# Shaping a nanobody against a STAS domain protein

The target, a bacterial STAS domain-containing protein: MQKYQLPHHLTFNNIKVVYQEVVALIHQGDALEISFDYIDTPNTLCSAFILACIKVSKAHHKKIFFVHVPKGVFVLLEHQDLISVVEGYCS

The starting nanobody: QVQLVESGGGLVQAEGSLRLSCLVSGDDVDLFLIGWYRQAPGKQREFVARILGETTIKYADSVRGRFTISKDNSKKTLYLQMGSLQPEDTAVYYCRLIEGYAYWGQGTQVTVSS

This is the structural model for those sequences.
């Protein structure tokens, strides 16, 4: 299983590149682990990124897993009623 | 390493009650996102209830009003108080924790006789 380490911040300046790198890795293998371990300032781009990756993984029949997702991101997901969507992709 | 061990399952008559426990072991484990799931024979595993943080609780519609989820952070234990049990509640009940990774217990059988 391939692994991708997110940078310390997801910003409007880097999100497109980060997403493109993740999508490339999704296409390379059967499964990808995406780590939030370095994320130190969770924001709504984190929740948007998670959902976008899920959409791509489903469209291409690939497996993705999120690890070390910060508590603040789960709070944002709960407010959006999206925990049920995301929880199956936490490993 | 984090481990979850469920207990408290058994055989109970319809309209009866049971209390499930889930003991979480491991160093520095935080019970931030923790909940109960169940799997009836021939069915997919389904959500029952979860706690997010200390006060945000969600229940599946099928158990709302009959089940109460709670936790004791000092004992590292999650509880499910199940009341007004019906045969449709028969399942293996699983504890799940998300703490860095997602962890599952091995499950405890609940059987409700008619």
């Amino acid at each position: 299983m391939q692994k991708y380490q997110l940078p310390h911040h997801l910003t409007f300046n880097n999100i497109k590149v980060v997403y493109q790198e993740v999508v490339a890795l999704i296409h390379q293998g059967d499964a990808l682990e995406i780590s939030f371990d370095y994320i130190d300032t969770p924001n709504t781009l984190c929740s948007a990124f998670i959902l976008a990756c899920i959409k791509v993984s489903k469209a291409h029949h690939k497996k993705i897993f999120f690890v070390h997702v910060p508590k603040g991101v789960f709070v944002l997901l709960e407010h959006q009623d999206l925990i049920s969507v995301v929880e199956g992709y936490c490993s | 390493q984090v481990q979850l061990v469920e207990s408290g399952g058994g055989l109970v008559q319809a309209e009866g009650s049971l209390r499930l426990s889930c003991l979480v072991s491991g160093d520095d484990v935080d019970l931030f996102l923790i909940g109960w799931y169940r799997q009836a024979p021939g069915k997919q595993r389904e959500f029952v209830a979860r706690i997010l943080g200390e006060t945000t609780i969600k229940y599946a519609d099928s158990v709302r009003g009959r089940f109460t989820i709670s936790k004791d952070n000092s004992k590292k234990t999650l509880y499910l108080q199940m009341g007004s049990l019906q045969p449709e509640d028969t399942a293996v009940y699983y504890c799940r924790l998300i703490e860095g990774y997602a962890y599952w217990g091995q499950g405890t059988q609940v059987t409700v006789s008619s």

Residues are numbered sequentially along each chain, not by an antibody scheme. All structures and binding outcomes were computed, with no affinity measurements behind them.

The target's site combined helical residues (Lys71, Phe74, Val75, Glu78, Ile83, Ser84, Glu87) with nearby strand and loop residues (Glu33, Val67, His68, Cys90, Ser91). The binder's CDR1 lay against target Lys71 and Phe74, its CDR2 around Glu78 and Ile83, and its CDR3 across Glu87, His68 and the C-terminus. Each mutant was made from, and compared with, the best design so far, called the parent.

## The loops across the helical face and C-terminus

The first mutant changed Asp30 to Tyr and Tyr101 to Lys. Asp30 had formed a salt bridge with target Lys71, and Tyr101 had rested on target Val67, His68 and Ser91. Set against the parent, this was predicted to be a far weaker binder, with no reliable pose. Losing the charge pair, the ring's packing or both could have been responsible.

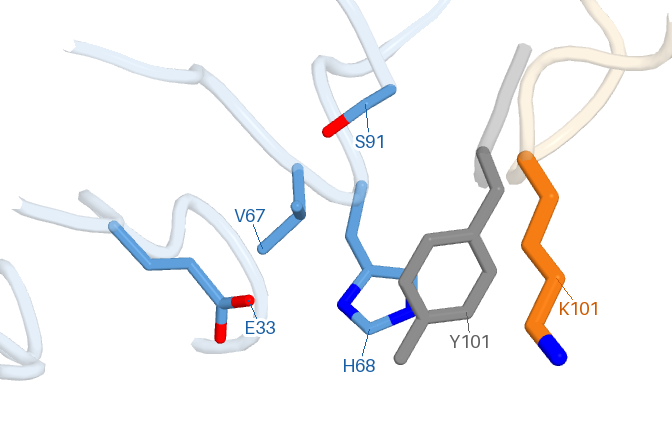
Tyr101 to Lys near target Glu33, Val67, His68 and Ser91, with the old side chain gray, the new one orange and target residues blue. Only one of the repeated predictions is pictured each time, with dashes for its possible hydrogen bonds; only those that persist from model to model count as bonds in the text.

Next came Leu33 to Phe and Thr56 to Ser, at residues that had touched target Phe74 and Glu78, respectively. The modelled hold on the target was firmer, and this mutant became the parent. Phe33 reached target Ile83 and Glu87 as well as Phe74, and Ser56 added a hydrogen bond to Glu78. Binder Phe32 also met target Phe74, while binder Lys58 lost its salt bridge to target Asp81. Fuller hydrophobic packing and the new hydrogen bond may both have helped.

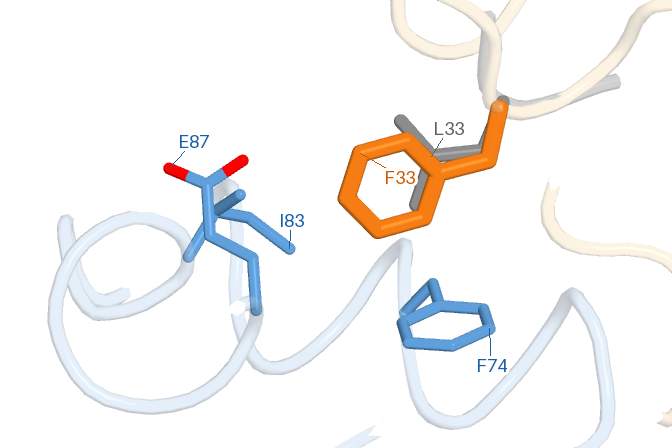
Leu33 to Phe, beside target Phe74, Ile83 and Glu87.

Thr55 to Ser was paired with Tyr101 to Arg. Thr55 had no steady contact, whereas Tyr101 lay on target Val67, His68 and Ser91. The predictions left the binder about equally potent, so the parent stayed. Ser55 remained uninvolved. Arg101 kept target Val67 and Ser91 and paired with Glu33, but left His68 and approached the like-charged Lys3. These effects may have cancelled.

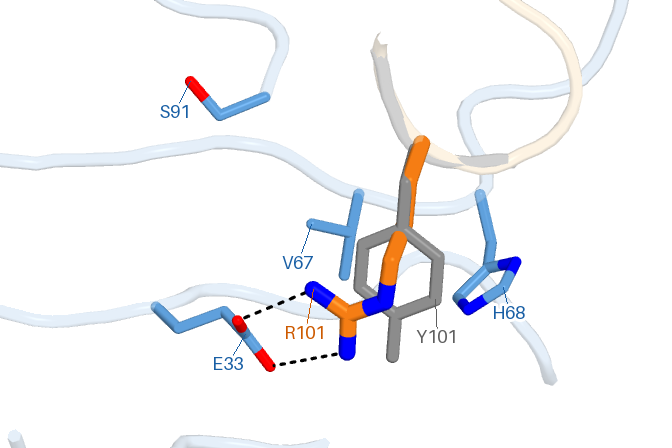
Tyr101 to Arg, with target Glu33, Val67, His68 and Ser91.

Arg96 to Asn and Ala102 to Gly shortened two CDR3 side chains. Arg96 had hydrogen-bonded to the backbone of target Glu87 and Cys90, and Ala102 had touched target Ser91. This mutant was computed to bind far more weakly, and its placement was uncertain. Asparagine probably lacked arginine's reach, while glycine removed a methyl group and may have loosened the loop.

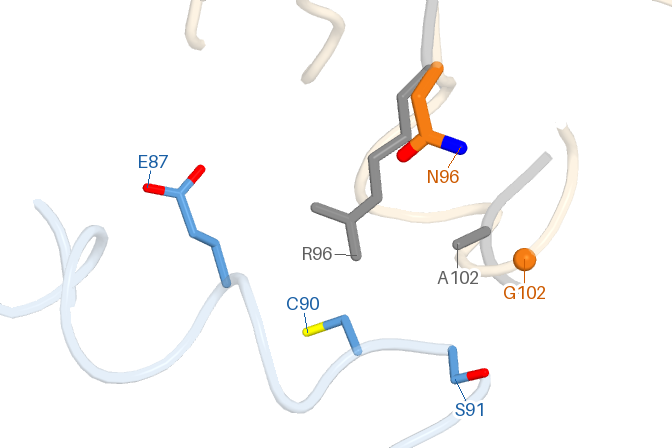
Arg96 to Asn and Ala102 to Gly, overlaid on the parent's pose near target Glu87, Cys90 and Ser91.

Another mutant combined Phe32 to Asp with Arg96 to Gly. Phe32 had leaned on target Lys71 and Phe74, and Arg96 had held the target backbone at Glu87 and Cys90. The pair appeared to compromise predicted binding severely, leaving no trustworthy pose. Aspartate was likely a poor neighbour for an aromatic ring, and glycine had no side chain to replace arginine's hydrogen bonds.

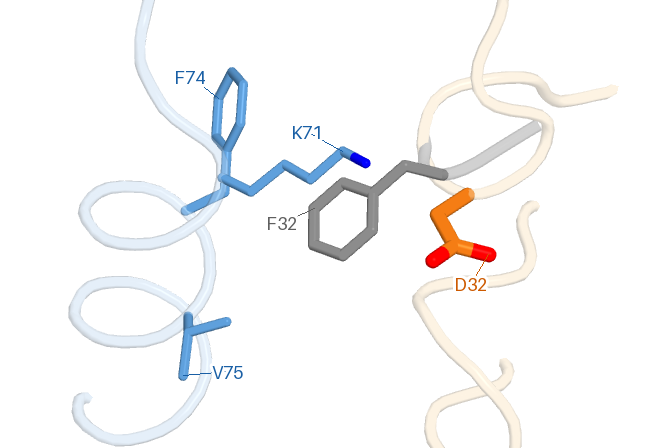
Phe32 to Asp, overlaid on the parent's pose near target Lys71, Phe74 and Val75.

Tyr101 to Phe and Ala102 to Tyr altered the residues covering target Val67, His68 and Ser91. Given both, the binder was expected to bind much worse, and it could not be placed confidently. Position 101 lost only a hydroxyl and had already accepted arginine, so crowding by the large ring at 102 seemed the likelier cause.

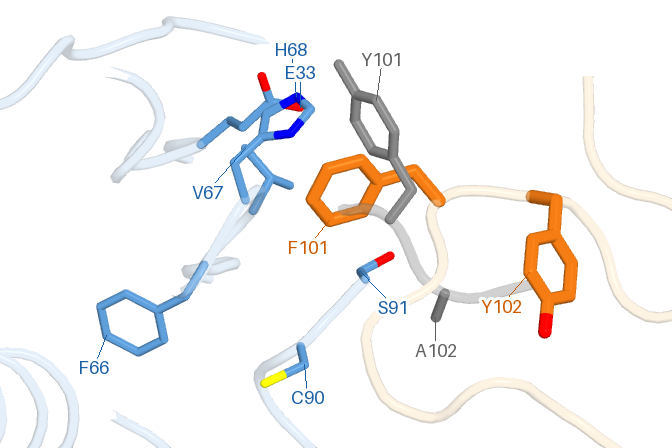
Tyr101 to Phe and Ala102 to Tyr, overlaid on the parent's pose near target Val67, His68, Cys90 and Ser91.

## Around target Phe74

Phe32 to Tyr came with Leu52 to Gly. Phe32 had contacted target Lys71 and Phe74, and Leu52 had covered target Phe74, Glu78 and Ile83. The mutant was a far weaker binder in the predictions, without a dependable pose. Removing leucine plausibly left a hydrophobic gap, although the added hydroxyl at 32 could also have contributed.

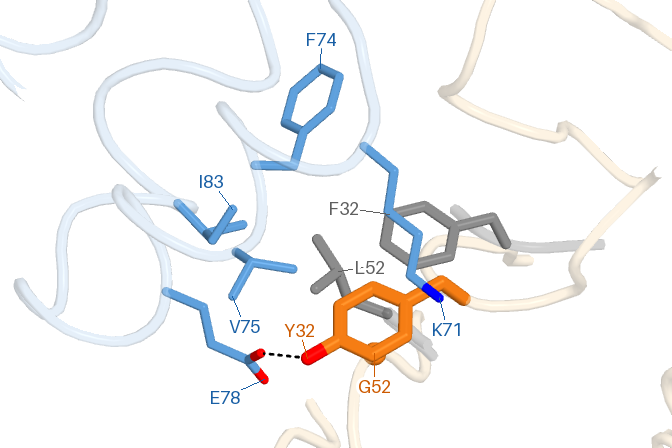
Phe32 to Tyr and Leu52 to Gly, with target Lys71, Phe74, Val75, Glu78 and Ile83.

Phe32 to Trp was tried with Tyr101 to His. The old rings had lain on target Lys71 and Phe74, and on target Val67, His68 and Ser91, respectively. The predicted grip was firmer, and both substitutions were carried forward. Trp32 extended its packing to target Val75. His101 gave up target His68 but hydrogen-bonded to the Ser91 backbone, while binder Ser56 lost its packing against target Glu78. The broader indole or the new hydrogen bond could have supplied the gain.

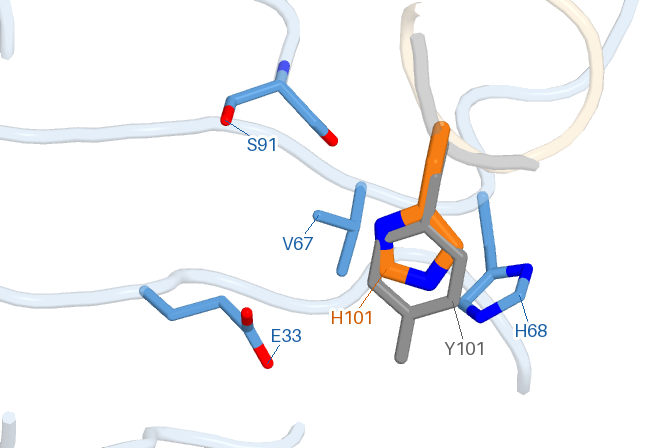
Tyr101 to His, with target Glu33, Val67, His68 and Ser91.

The next substitutions were Phe33 to Leu and Arg50 to Ile. Phe33 had touched target Phe74 and Ile83, while Arg50 had lain on Ile83 and formed a salt bridge with Glu87. Together they rendered the binder far less potent in the model, with no convincing pose. Leu33 had been workable in the starting design, so suspicion fell mainly on the lost charge at 50.

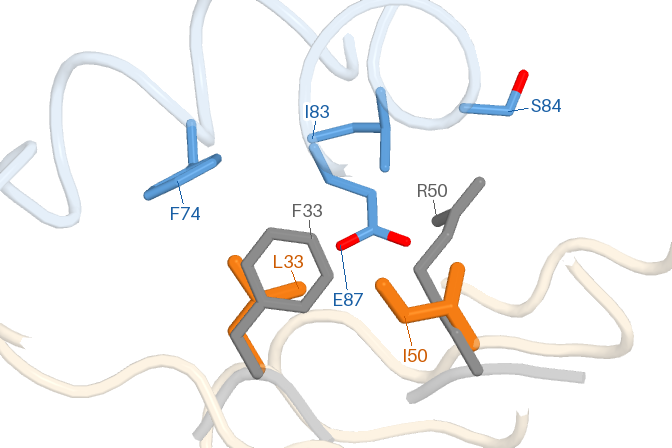
Arg50 to Ile and Phe33 to Leu, near target Phe74, Ile83, Ser84 and Glu87.

## Beside target Val67 and Ser91

Val29 to Ala accompanied His101 to Arg. Val29 had no steady contact, while His101 had touched target Val67 and Ser91 and bonded to the latter's backbone. This mutant was predicted to bind about as strongly as the parent and was not kept. Ala29 made no lasting contact. Arg101 traded the backbone bond for a salt bridge to target Glu33, again close to Lys3, apparently an even exchange. Binder Arg50 gained a hydrogen bond to target Ser84, and binder Ser56 regained its packing on target Glu78.

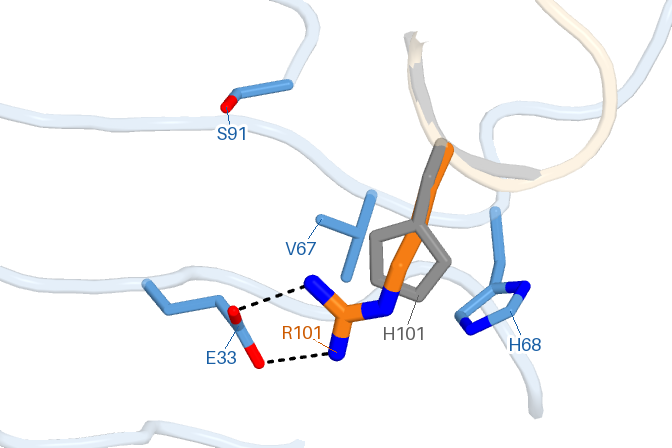
His101 to Arg, with target Glu33, Val67, His68 and Ser91.

His101 to Arg was then combined with Glu99 to Asn. His101 still lay on target Val67 and Ser91, and Glu99 had no steady partner. The pair appeared to boost predicted binding and gave a new parent. Contacts resembled the previous mutant's, including the gains at binder Arg50 and Ser56, but Arg101 now paired with target Glu33 without coming close to Lys3. Asn99 made no steady contact, so any benefit was probably indirect, perhaps through loop shape or the removal of a negative charge near an acidic surface.

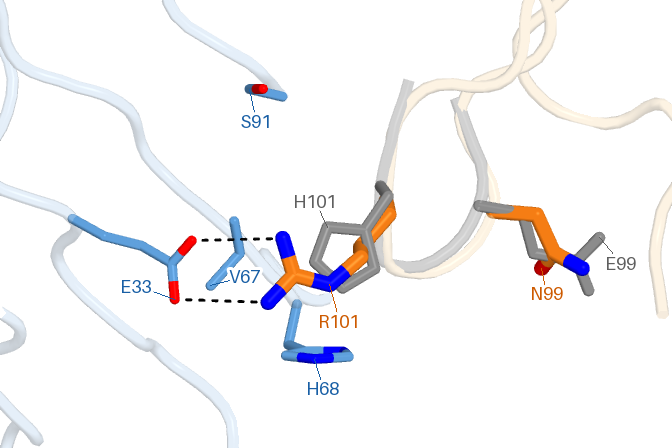
His101 to Arg and Glu99 to Asn, near target Glu33, Val67, His68 and Ser91.

Arg50 to Leu was joined by Ala102 to Leu. Arg50 had packed against target Ile83 and Glu87, hydrogen-bonded to Ser84 and paired with Glu87's charge. Ala102 had touched target Ser91. With these substitutions the binder was expected to bind far worse, and no clear pose emerged. Leucine could not supply arginine's polar bonds and may have been too bulky at 102.

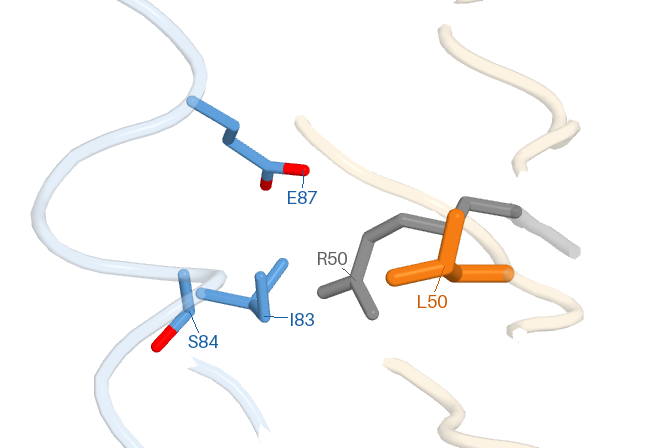
Arg50 to Leu, with target Ile83, Ser84 and Glu87.

Gly100 to Arg and Ala102 to Ser followed. Gly100 had shared a backbone-to-backbone hydrogen bond with target His68, and Ala102 had rested on target Ser91. The result was modelled as a far weaker binder. Both old contacts survived, and Arg100 added a salt bridge to target Asp37, plus packing and another hydrogen bond with His68. However, binder Arg101 shifted onto target His68 and lost Glu33, while binder Ile98 and Ser56 lost packing on target Cys90 and Glu78. The new contacts may have come at the cost of the loop's seating.

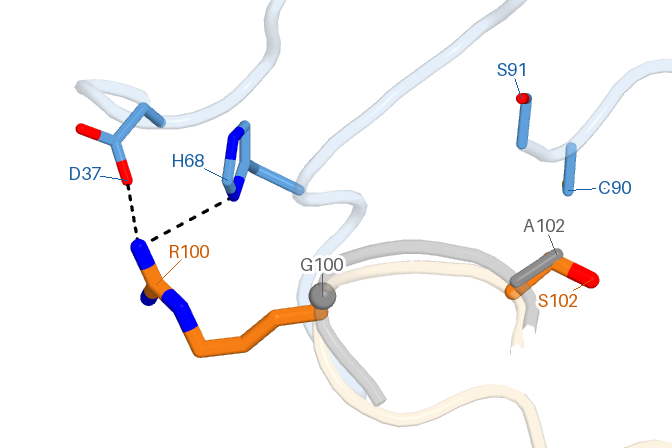
Gly100 to Arg and Ala102 to Ser, with target Asp37, His68, Cys90 and Ser91.

## The charged rim and its neighbours

Ser56 to Arg was paired with Arg101 to Asn. Ser56 had hydrogen-bonded to target Glu78, and Arg101 had bridged to target Glu33 while lying on Val67 and Ser91. The computed hold was much looser. Arg56 formed a salt bridge with target Glu78 and a hydrogen bond with His79, and binder Lys58 recovered target Asp81, but Asn101 only grazed the surface. Binder Arg50, Leu52 and Ile98 lost contacts with target Ser84, Ile83 and Cys90, respectively. The added charge pairs apparently could not offset these losses.

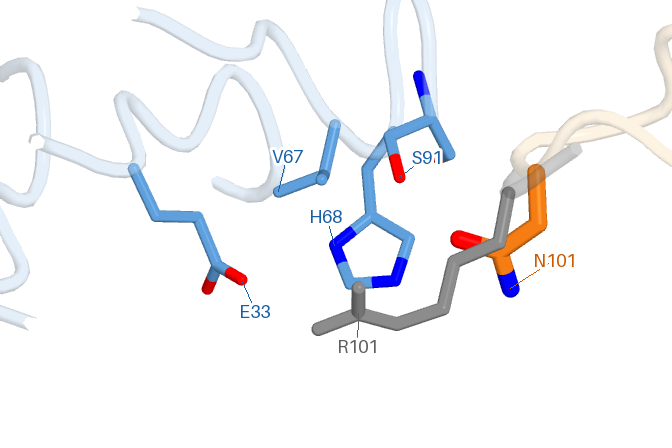
Arg101 to Asn, with target Glu33, Val67, His68 and Ser91.

Asp30 to Thr and Ser56 to Glu replaced the partners of target Lys71 and Glu78, respectively. They were predicted to make the binder far less potent, and its position was unresolved. Threonine could not maintain the salt bridge, and glutamate would probably have been repelled by target Glu78.

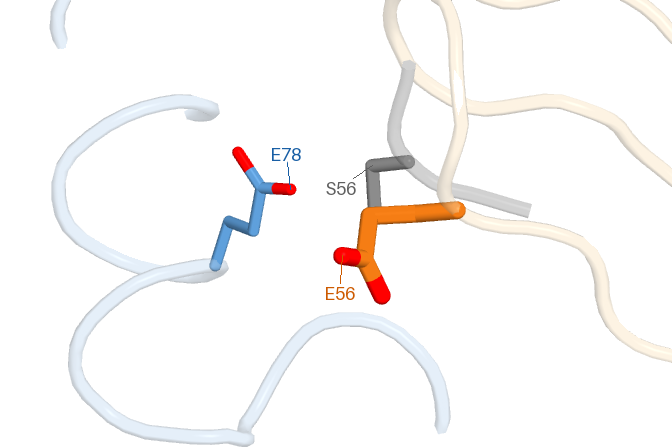
Ser56 to Glu, beside target Glu78.

Arg96 to Asn returned, now with Ile98 to Tyr. Arg96 had bonded to the backbone of target Glu87 and Cys90, and Ile98 had nestled against target Phe74 and Cys90. This mutant bound far more weakly in the calculations and had no assured pose. Every replacement of Arg96 had fared this way, suggesting an anchoring role, though tyrosine may also have overfilled the space at 98.

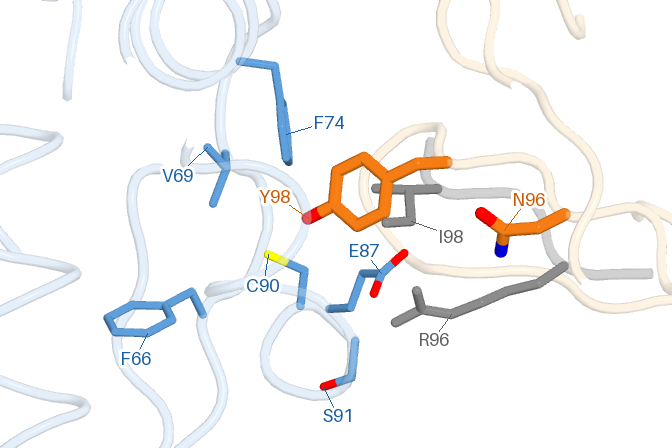
Ile98 to Tyr and Arg96 to Asn, near target Phe74, Glu87, Cys90 and Ser91.

Phe33 to Tyr was combined with Arg50 to His. Phe33 had lain on target Phe74 and Ile83, and Arg50 had engaged target Ile83, Ser84 and Glu87. Predicted binding appeared badly compromised, with no credible pose. Histidine, shorter and mostly neutral, probably could not sustain the salt bridge, and tyrosine's hydroxyl may have suited the hydrophobic patch poorly.

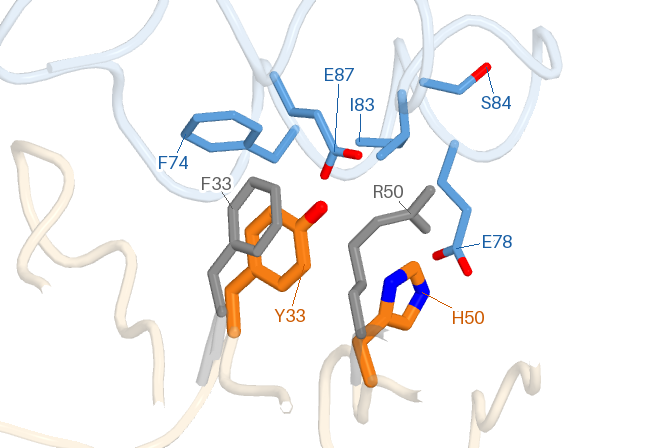
Phe33 to Tyr and Arg50 to His, with target Phe74, Glu78, Ile83, Ser84 and Glu87.

Lys58 to Ser came with Gly100 to Ser. Lys58 had only brushed target Ser84, and Gly100 had bonded backbone to backbone with target His68. Given these, the binder was expected to bind worse. Ser58 had no steady contact, and Ser100 kept the backbone bond and added another hydrogen bond to target His68. Binder Arg101 also touched target His68, while binder Arg50 lost target Ser84. The contacts did not clearly explain the decline, though the loop may have preferred glycine's backbone freedom.

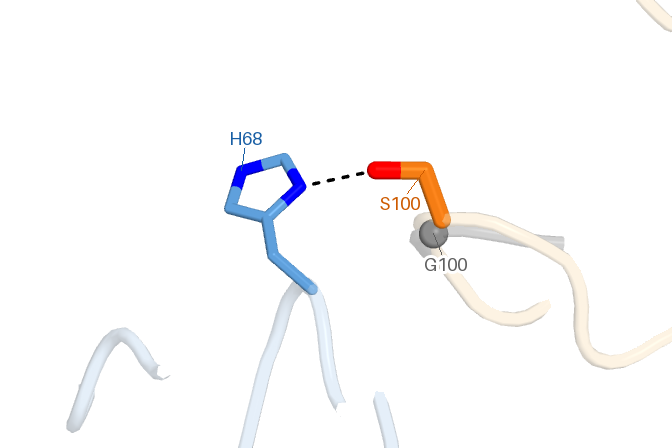
Gly100 to Ser, beside target His68.

## What the target wants from a binder

The best design carried Phe32 to Trp, Leu33 to Phe, Thr56 to Ser, Glu99 to Asn and Tyr101 to Arg. It was predicted to bind far better than the starting nanobody, with a confidently modelled interface.

Its sequence: QVQLVESGGGLVQAEGSLRLSCLVSGDDVDLWFIGWYRQAPGKQREFVARILGETSIKYADSVRGRFTISKDNSKKTLYLQMGSLQPEDTAVYYCRLINGRAYWGQGTQVTVSS

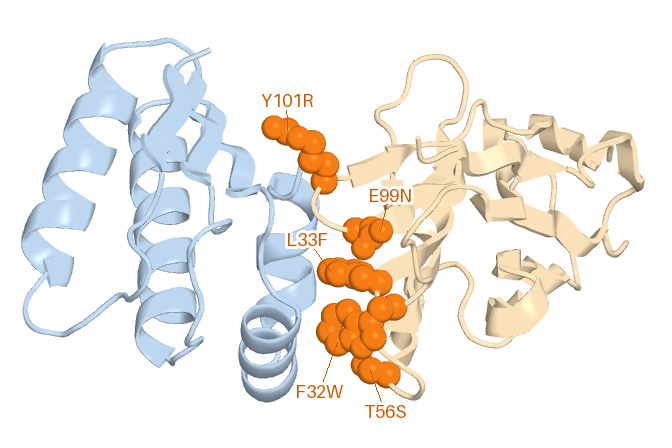
The whole final complex, with the target pale blue, the binder pale orange and side chains differing from the start as orange spheres.

Because substitutions came in pairs, individual preferences remained inferences. The predictions favored a hydrophobic centre over target Phe74, Val75 and Ile83, built from large aromatics at binder positions 32 and 33 and aliphatic Leu52 and Ile98.

Around it, they favored matched polar partners: binder Asp30 for target Lys71, Ser56 for Glu78, Arg50 for Ser84 and Glu87, and Arg96 for the backbone at Glu87 and Cys90. Framework Tyr37 and Phe47 also met target Glu87. In CDR3, the binder's small Gly100 and Ala102 flanked a more tolerant position 101, where arginine reached target Glu33 and did best alongside neutral Asn99.

The predictions argued against replacing binder Arg50, Arg96 or Asp30, stripping side chains from the hydrophobic centre, facing target Glu78 with an acid, or enlarging binder positions 100 and 102, even where doing so added a contact.